# Shaping a nanobody interface against an HMA domain

The target is an HMA domain-containing protein from Cyanobacteriota.

Target sequence: MTLTLKVPKMACSACVNTITQAIRSVDTNATVQAEPKTKLVNIETQASATAIKEALASVGYPAA

Starting nanobody, numbered sequentially rather than by an antibody scheme: QVQLVESGGGLVQAGGSLRLSCAASGFTSPNALQGWYRQAPGKQRELVAAIFSTGFPVYADFVEGRFTISRGNAKNTVYLQMNSLSVEDTAVYYCATITPNSRKHVSKYWGQGTQVTVSS

Modelled complex:
């Protein structure tokens, strides 16, 4: 399924790497496109939105 | 049964250093995230640092390069080297492991905490 989440604290490429690794800790096959300018993260995954949001919160990048 | 055991806390003067250790037992996961959180009295528990199974580290903004997270050779132990400590770092520091149980949720496991007190 496809998810779009807003991550307000995403400001730079280092943040993108952290967000991507958090998502892939839940689903290693996920496709992640994160844009710091819009704060939007587009995710193609078989994992639930709940699991993705929990992983992001755990690393300090909660979705809005 | 999952156990996380912290050590290395204590009293230190401002500007000093401490090294925290966390030993984990009772579970394995190739995708587990391991890290440190802290909680000062009257405040919410907050992330300090975490390390992904890939070895990539994450630090909270307030760390400002002063702390380093690392993993031991057996990957069952996580260390937090804390340098340039200030009074504002005074808190109980908790070791944590965040493990995906399924694609539906993650499980969080906590240690008992170790007190870090920084005196001016």

All structures and rankings here are computed predictions, with no experiment behind them.

## The CDR2 contact patch and the CDR3 backbone

Step 1 introduces N31->L/F52->Y/K104->Q into the binder, and the variant ranks worse than the start. In the starting design, F52 of CDR2 lies against target T18, Q21, A22 and V59, N31 grazes target S25 and T28, and the K104 backbone hydrogen-bonds to target S48. The variant cannot be placed reliably on the target. Tyrosine's added hydroxyl may suit this partly nonpolar patch poorly, but any of the mutations could be responsible.

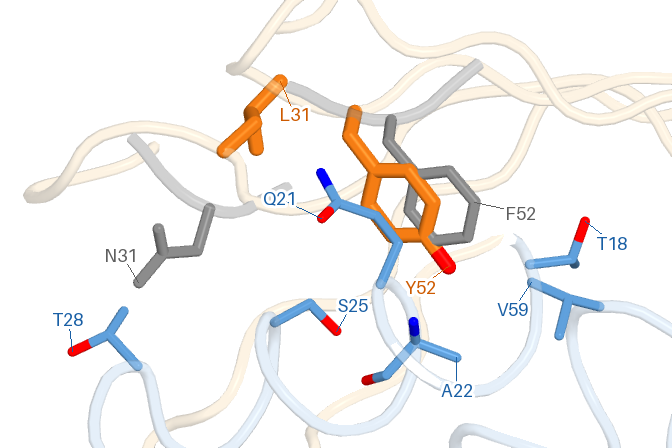
Binder F52->Y/N31->L near target T18, Q21, A22, S25, T28 and V59, with old side chains gray, new ones orange and target residues blue. Each close-up shows one of several predicted models, with close polar atoms joined by dashes; some don't hold up in repeat predictions, and the text doesn't count them.

Step 2, F52->T/R103->F/H105->A, gives a poorer predicted binder. Binder R103 originally rests on target Q46 and A47 and bonds through its backbone to target S48, while H105 only brushes target A51 and E54. No dependable pose emerges. Threonine offers much less nonpolar surface than phenylalanine, though its effect cannot be separated from the CDR3 changes.

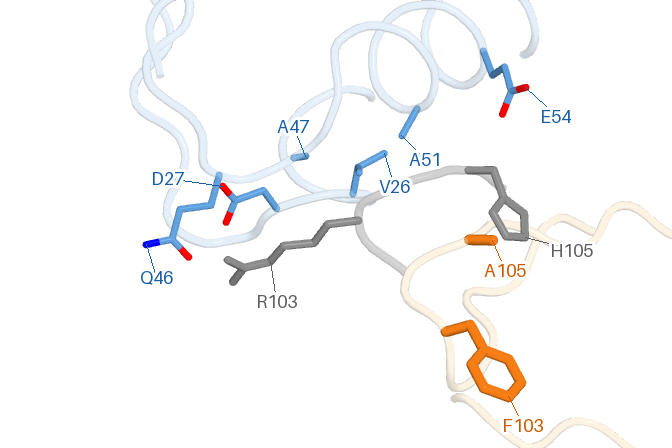
Binder R103->F/H105->A near target Q46, A47, A51 and E54, with the variant laid onto the earlier pose.

With F52->D/R103->L, step 3 ranks worse. Both the ring against target A22 and V59 and the arginine against target Q46 and A47 are replaced, and the binding geometry becomes uncertain. Burying a charged aspartate beside nonpolar side chains is generally costly, which is one plausible cause.

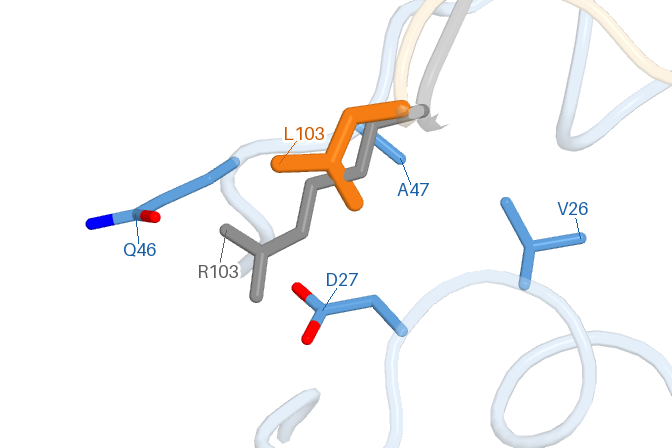
Binder R103->L beside target V26, D27, Q46 and A47.

Step 4 makes K104->L alone and ranks about level with the start, which remains the running best. Leucine keeps the hydrogen bond to target S48, as suits a bond made by the backbone. Binder L33 also gains contact with target V59. The lysine's charge therefore seems dispensable, although leucine by itself brings no clear benefit.

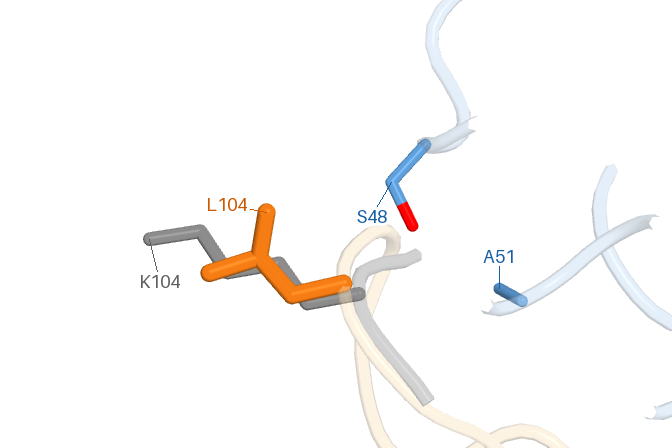
Binder K104->L beside target S48 and A51.

Step 5, F52->H/P100->R/H105->N, yields a far poorer predicted binder. Before the change, binder P100 skims target S25 and V26 and H105 skims target A51 and E54, whereas F52 is well seated. Afterward, the placement is too uncertain to read contacts from. A more polar ring at 52 or a long, charged side chain at 100 could each be disruptive.

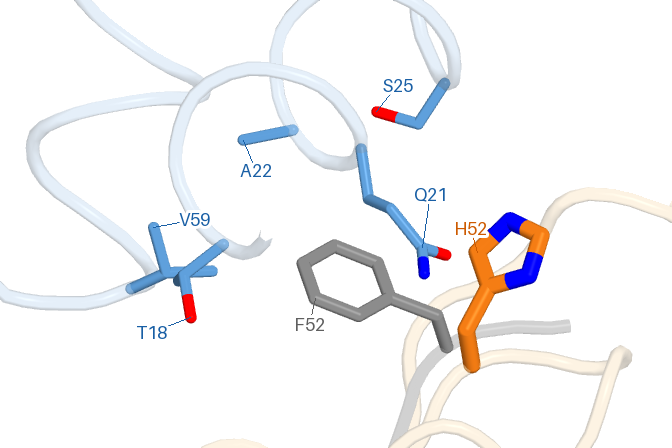
Binder F52->H near target T18, Q21, A22 and V59, with the variant laid onto the earlier pose.

## The CDR3 side chains

Step 6 combines N31->I/I98->L/K104->L and ranks better, becoming the running best with all three mutations carried forward. Where binder I98 only grazes target S58, L98 sits against target A55. L104 now lies on target D27, Q46 and A47 in place of the backbone bond to S48, and I31 makes no lasting contact. Elsewhere, binder L33 meets target V59 and K108 hydrogen-bonds to target S58, while F52 loses target T18.

Since K104->L alone is neutral, the gain presumably needs at least one of the other mutations. L98 is a reasonable candidate, because leucine branches farther from the backbone than isoleucine and may reach the small target alanine more easily.

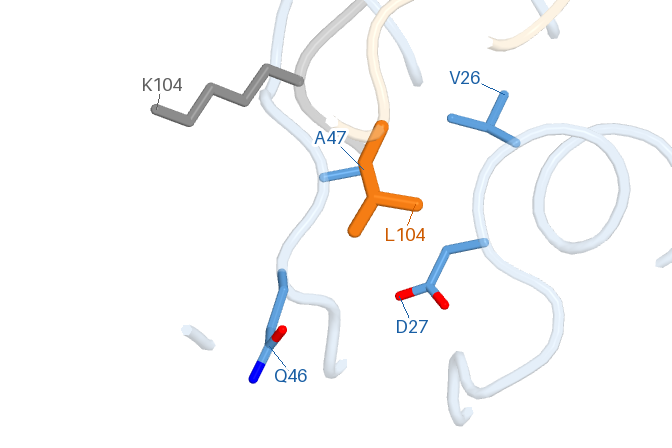
Binder K104->L near target V26, D27, Q46 and A47, with the old binder laid onto the new pose.

In step 7, V106->H ranks worse than the new running best. The binder's valine touches target V26, A51 and E54; histidine keeps A51 and E54 but loses V26. Added packing of binder A32 on target S25 and binder T54 on target Q21 does not compensate. This isolated mutation suggests that a compact, nonpolar side chain fits here better than a polar ring.

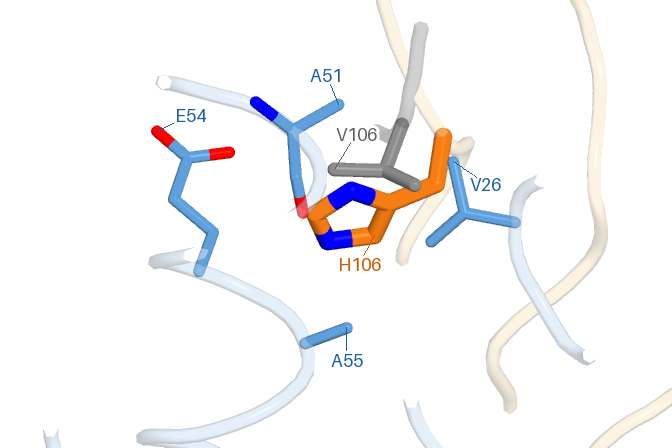
Binder V106->H among target V26, A51, E54 and A55.

Step 8, L98->V/L104->F, produces a poorer predicted binder. The shorter V98 loses target A55, and F104 retains target Q46 and A47 but not D27. Binder F52 regains target T18 and T54 leans on target Q21, without rescuing the variant. The thinner CDR3 packing is the likely cost, and either mutation may contribute.

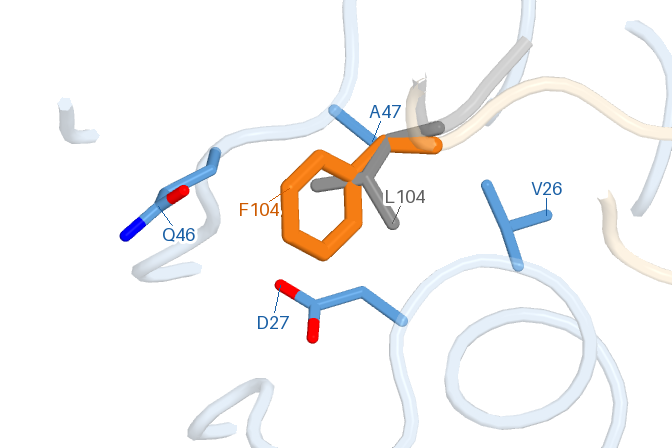
Binder L104->F beside target V26, D27, Q46 and A47.

## The loops facing the target helices

The pair A32->L/F52->Y in step 9 ranks far worse. In the running best, binder A32 lightly touches target S25, and F52 covers target Q21, A22, S25 and V59. The variant has no trustworthy pose. Enlarging two side chains that face the same helix may crowd it, though there are no contacts to confirm this.

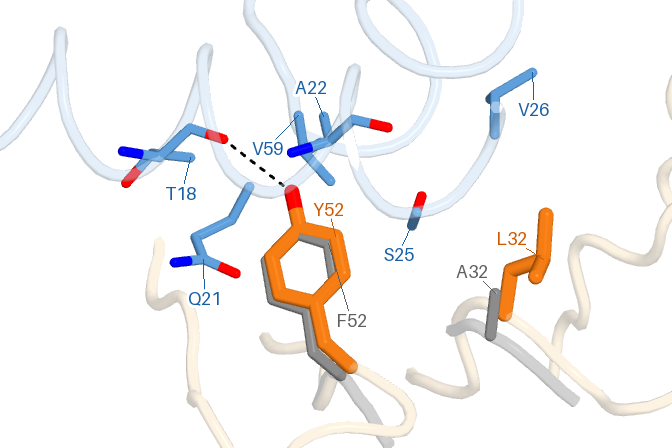
Binder A32->L/F52->Y near target Q21, A22, S25, V26 and V59.

Step 10 brings L33->N/F52->V/L104->V and is a far poorer predicted binder. It replaces the leucine on target S58 and V59 with a polar residue, removes the ring at 52, and shortens the side chain on target D27, Q46 and A47. The complex is no longer modelled with confidence, perhaps because nonpolar surface is withdrawn from all three loops at once.

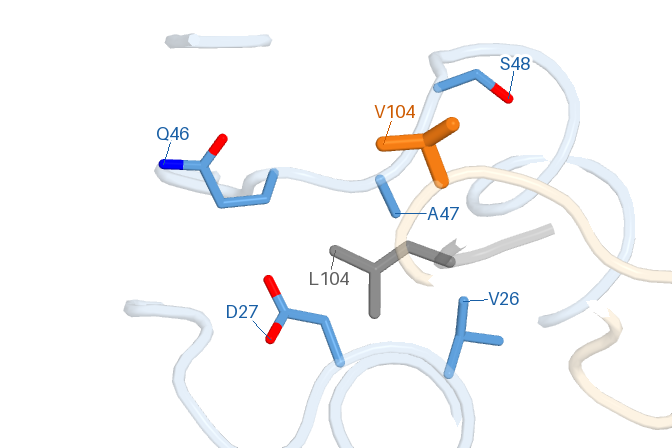
Binder L104->V beside target D27, Q46, A47 and S48.

Step 11, F52->L/T54->N/K108->L, ranks worse. Of the phenylalanine's target partners, L52 keeps only Q21, and N54 fails to reproduce the threonine's hydrogen bond to that residue. L108 gives up the lysine's salt bridge to target E54 and hydrogen bond to target S58, which a hydrocarbon side chain cannot form. Binder A32 gains target S25, while L33 loses target V59. Each mutation removes an interaction, so none can be singled out.

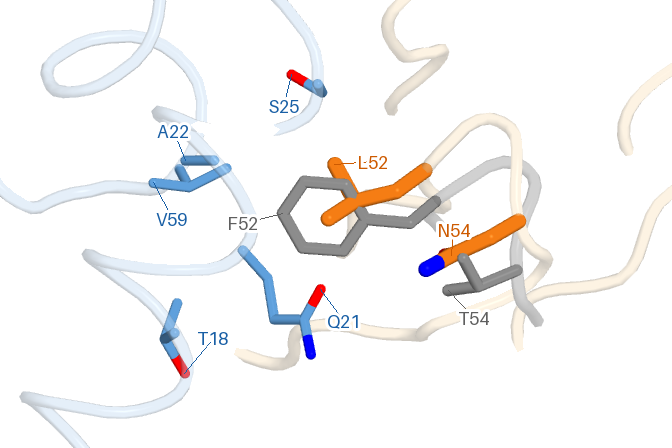
Binder F52->L/T54->N near target Q21, A22, S25 and V59.

On its own, L98->F in step 12 makes a poorer predicted binder. Leucine rests on target A55, whereas phenylalanine lies against target S58 instead. Being hydrophobic is apparently not enough at this position, and the broad, rigid ring may not fit where leucine does.

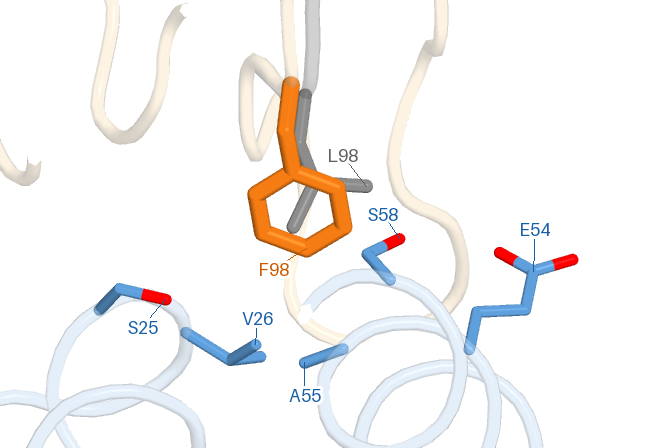
Binder L98->F near target V26, E54, A55 and S58.

Step 13 pairs F52->S/P100->L and ranks far worse. Serine merely grazes target S25, giving up the ring's contacts with target Q21, A22 and V59, and binder T54 loses its hydrogen bond to target Q21. New contacts from binder A32 to target S25, and from L33 to target S25 and A55, do not make up for this. Since L100 meets target V26 as proline does, the missing ring is the likelier cause.

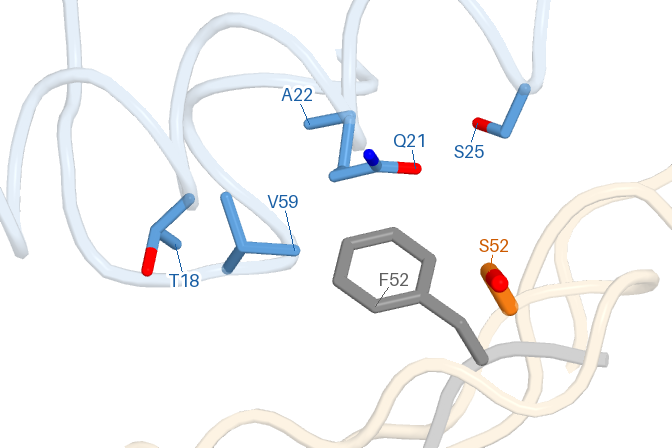
Binder F52->S facing target Q21, A22, S25 and V59.

Step 14, L33->I/F56->V, gives a better predicted binder, and both mutations enter the running best. I33 keeps target V59 but drops S58, and V56 only brushes target Q21, on which the phenylalanine rests. Meanwhile, binder F52 recovers target T18. The mutated residues themselves touch less of the target, so the contacts do not readily explain the gain.

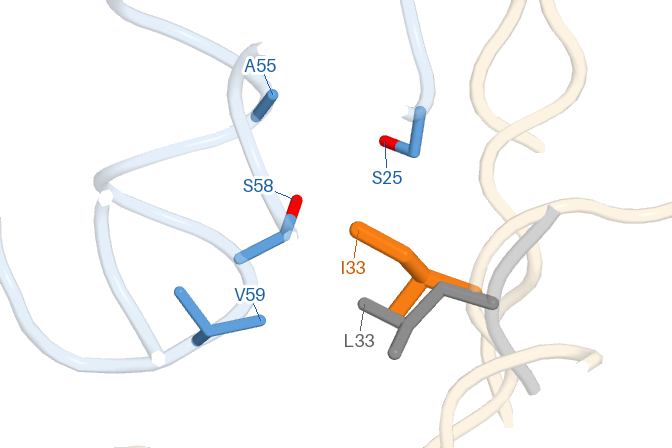
Binder L33->I among target S25, A55, S58 and V59.

With P100->V, step 15 ranks better and becomes the running best. Valine sits on target V26, as proline does. The differences appear in CDR1, where binder A32 gains target S25 and I33 gains target A55, while F52 of CDR2 lets go of target T18. Releasing proline's backbone constraint while keeping a small nonpolar side chain may help the neighboring loops settle.

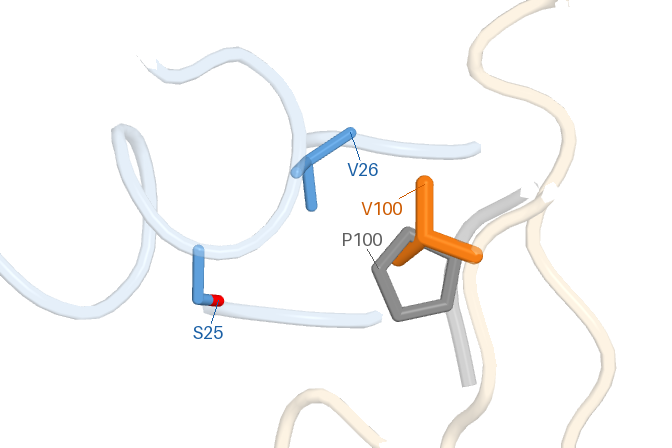
Binder P100->V beside target S25 and V26.

Step 16, F52->W/L98->M, is a far poorer predicted binder. W52 keeps target Q21, A22 and V59 and adds T18, while M98 keeps target A55 and adds E54. Binder V58 also reaches target V59. However, binder A32 loses target S25, I33 loses target A55, and framework Y37 loses its hydrogen bond to the backbone of target S58. The new side chains may hold the surrounding surface away from the target, so extra contact at a mutated site need not mean a better interface.

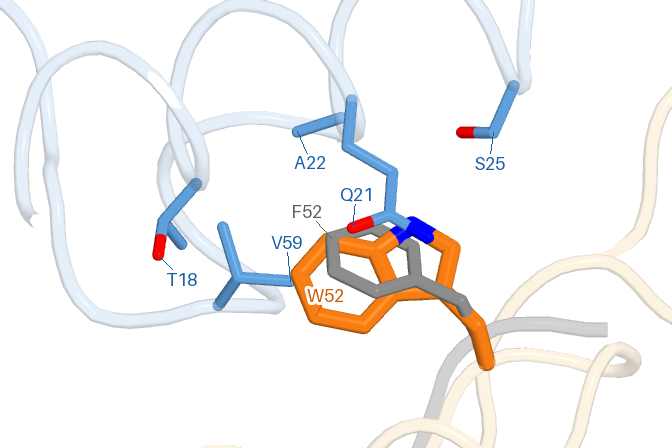
Binder F52->W facing target T18, Q21, A22 and V59.

## The whole interface

The best design overall comes from step 15 and carries N31->I/L33->I/F56->V/I98->L/P100->V/K104->L. It ranks far better than the start, and its interface is predicted with confidence.

Final nanobody: QVQLVESGGGLVQAGGSLRLSCAASGFTSPIAIQGWYRQAPGKQRELVAAIFSTGVPVYADFVEGRFTISRGNAKNTVYLQMNSLSVEDTAVYYCATLTVNSRLHVSKYWGQGTQVTVSS

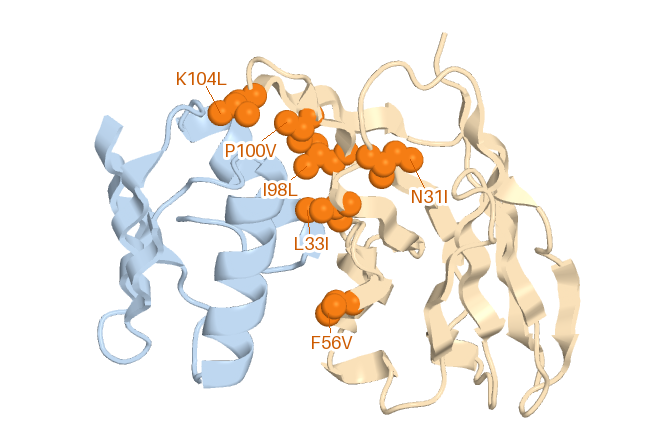
The final complex, with the target pale blue, the binder pale orange and side chains that differ from the start as orange spheres.

The predictions favor a largely nonpolar binder surface fitted to the target's helices. Binder F52 covers target Q21, A22 and V59, and every variant replacing it ranks worse, although always with other mutations present. Around it they favor aliphatic side chains of modest size: A32 on target S25, I33 on target A55, S58 and V59, L47 on target V59, V56 on target Q21, and V58 on target T18.

In CDR3, the favored set is L98 on target A55, V100 on target V26, L104 on target D27, Q46 and A47, and V106 on target V26, A51 and E54. Polar interactions complete the modelled interface, with binder Y37 bonding to the backbone of target S58, and binder K108 engaging target E54 and S58.

The clearest things to avoid are phenylalanine at binder position 98 and histidine at 106, each unfavorable by itself. With less certainty, the predictions also argue against replacing F52, shortening L98 or L104, and removing the charge of K108.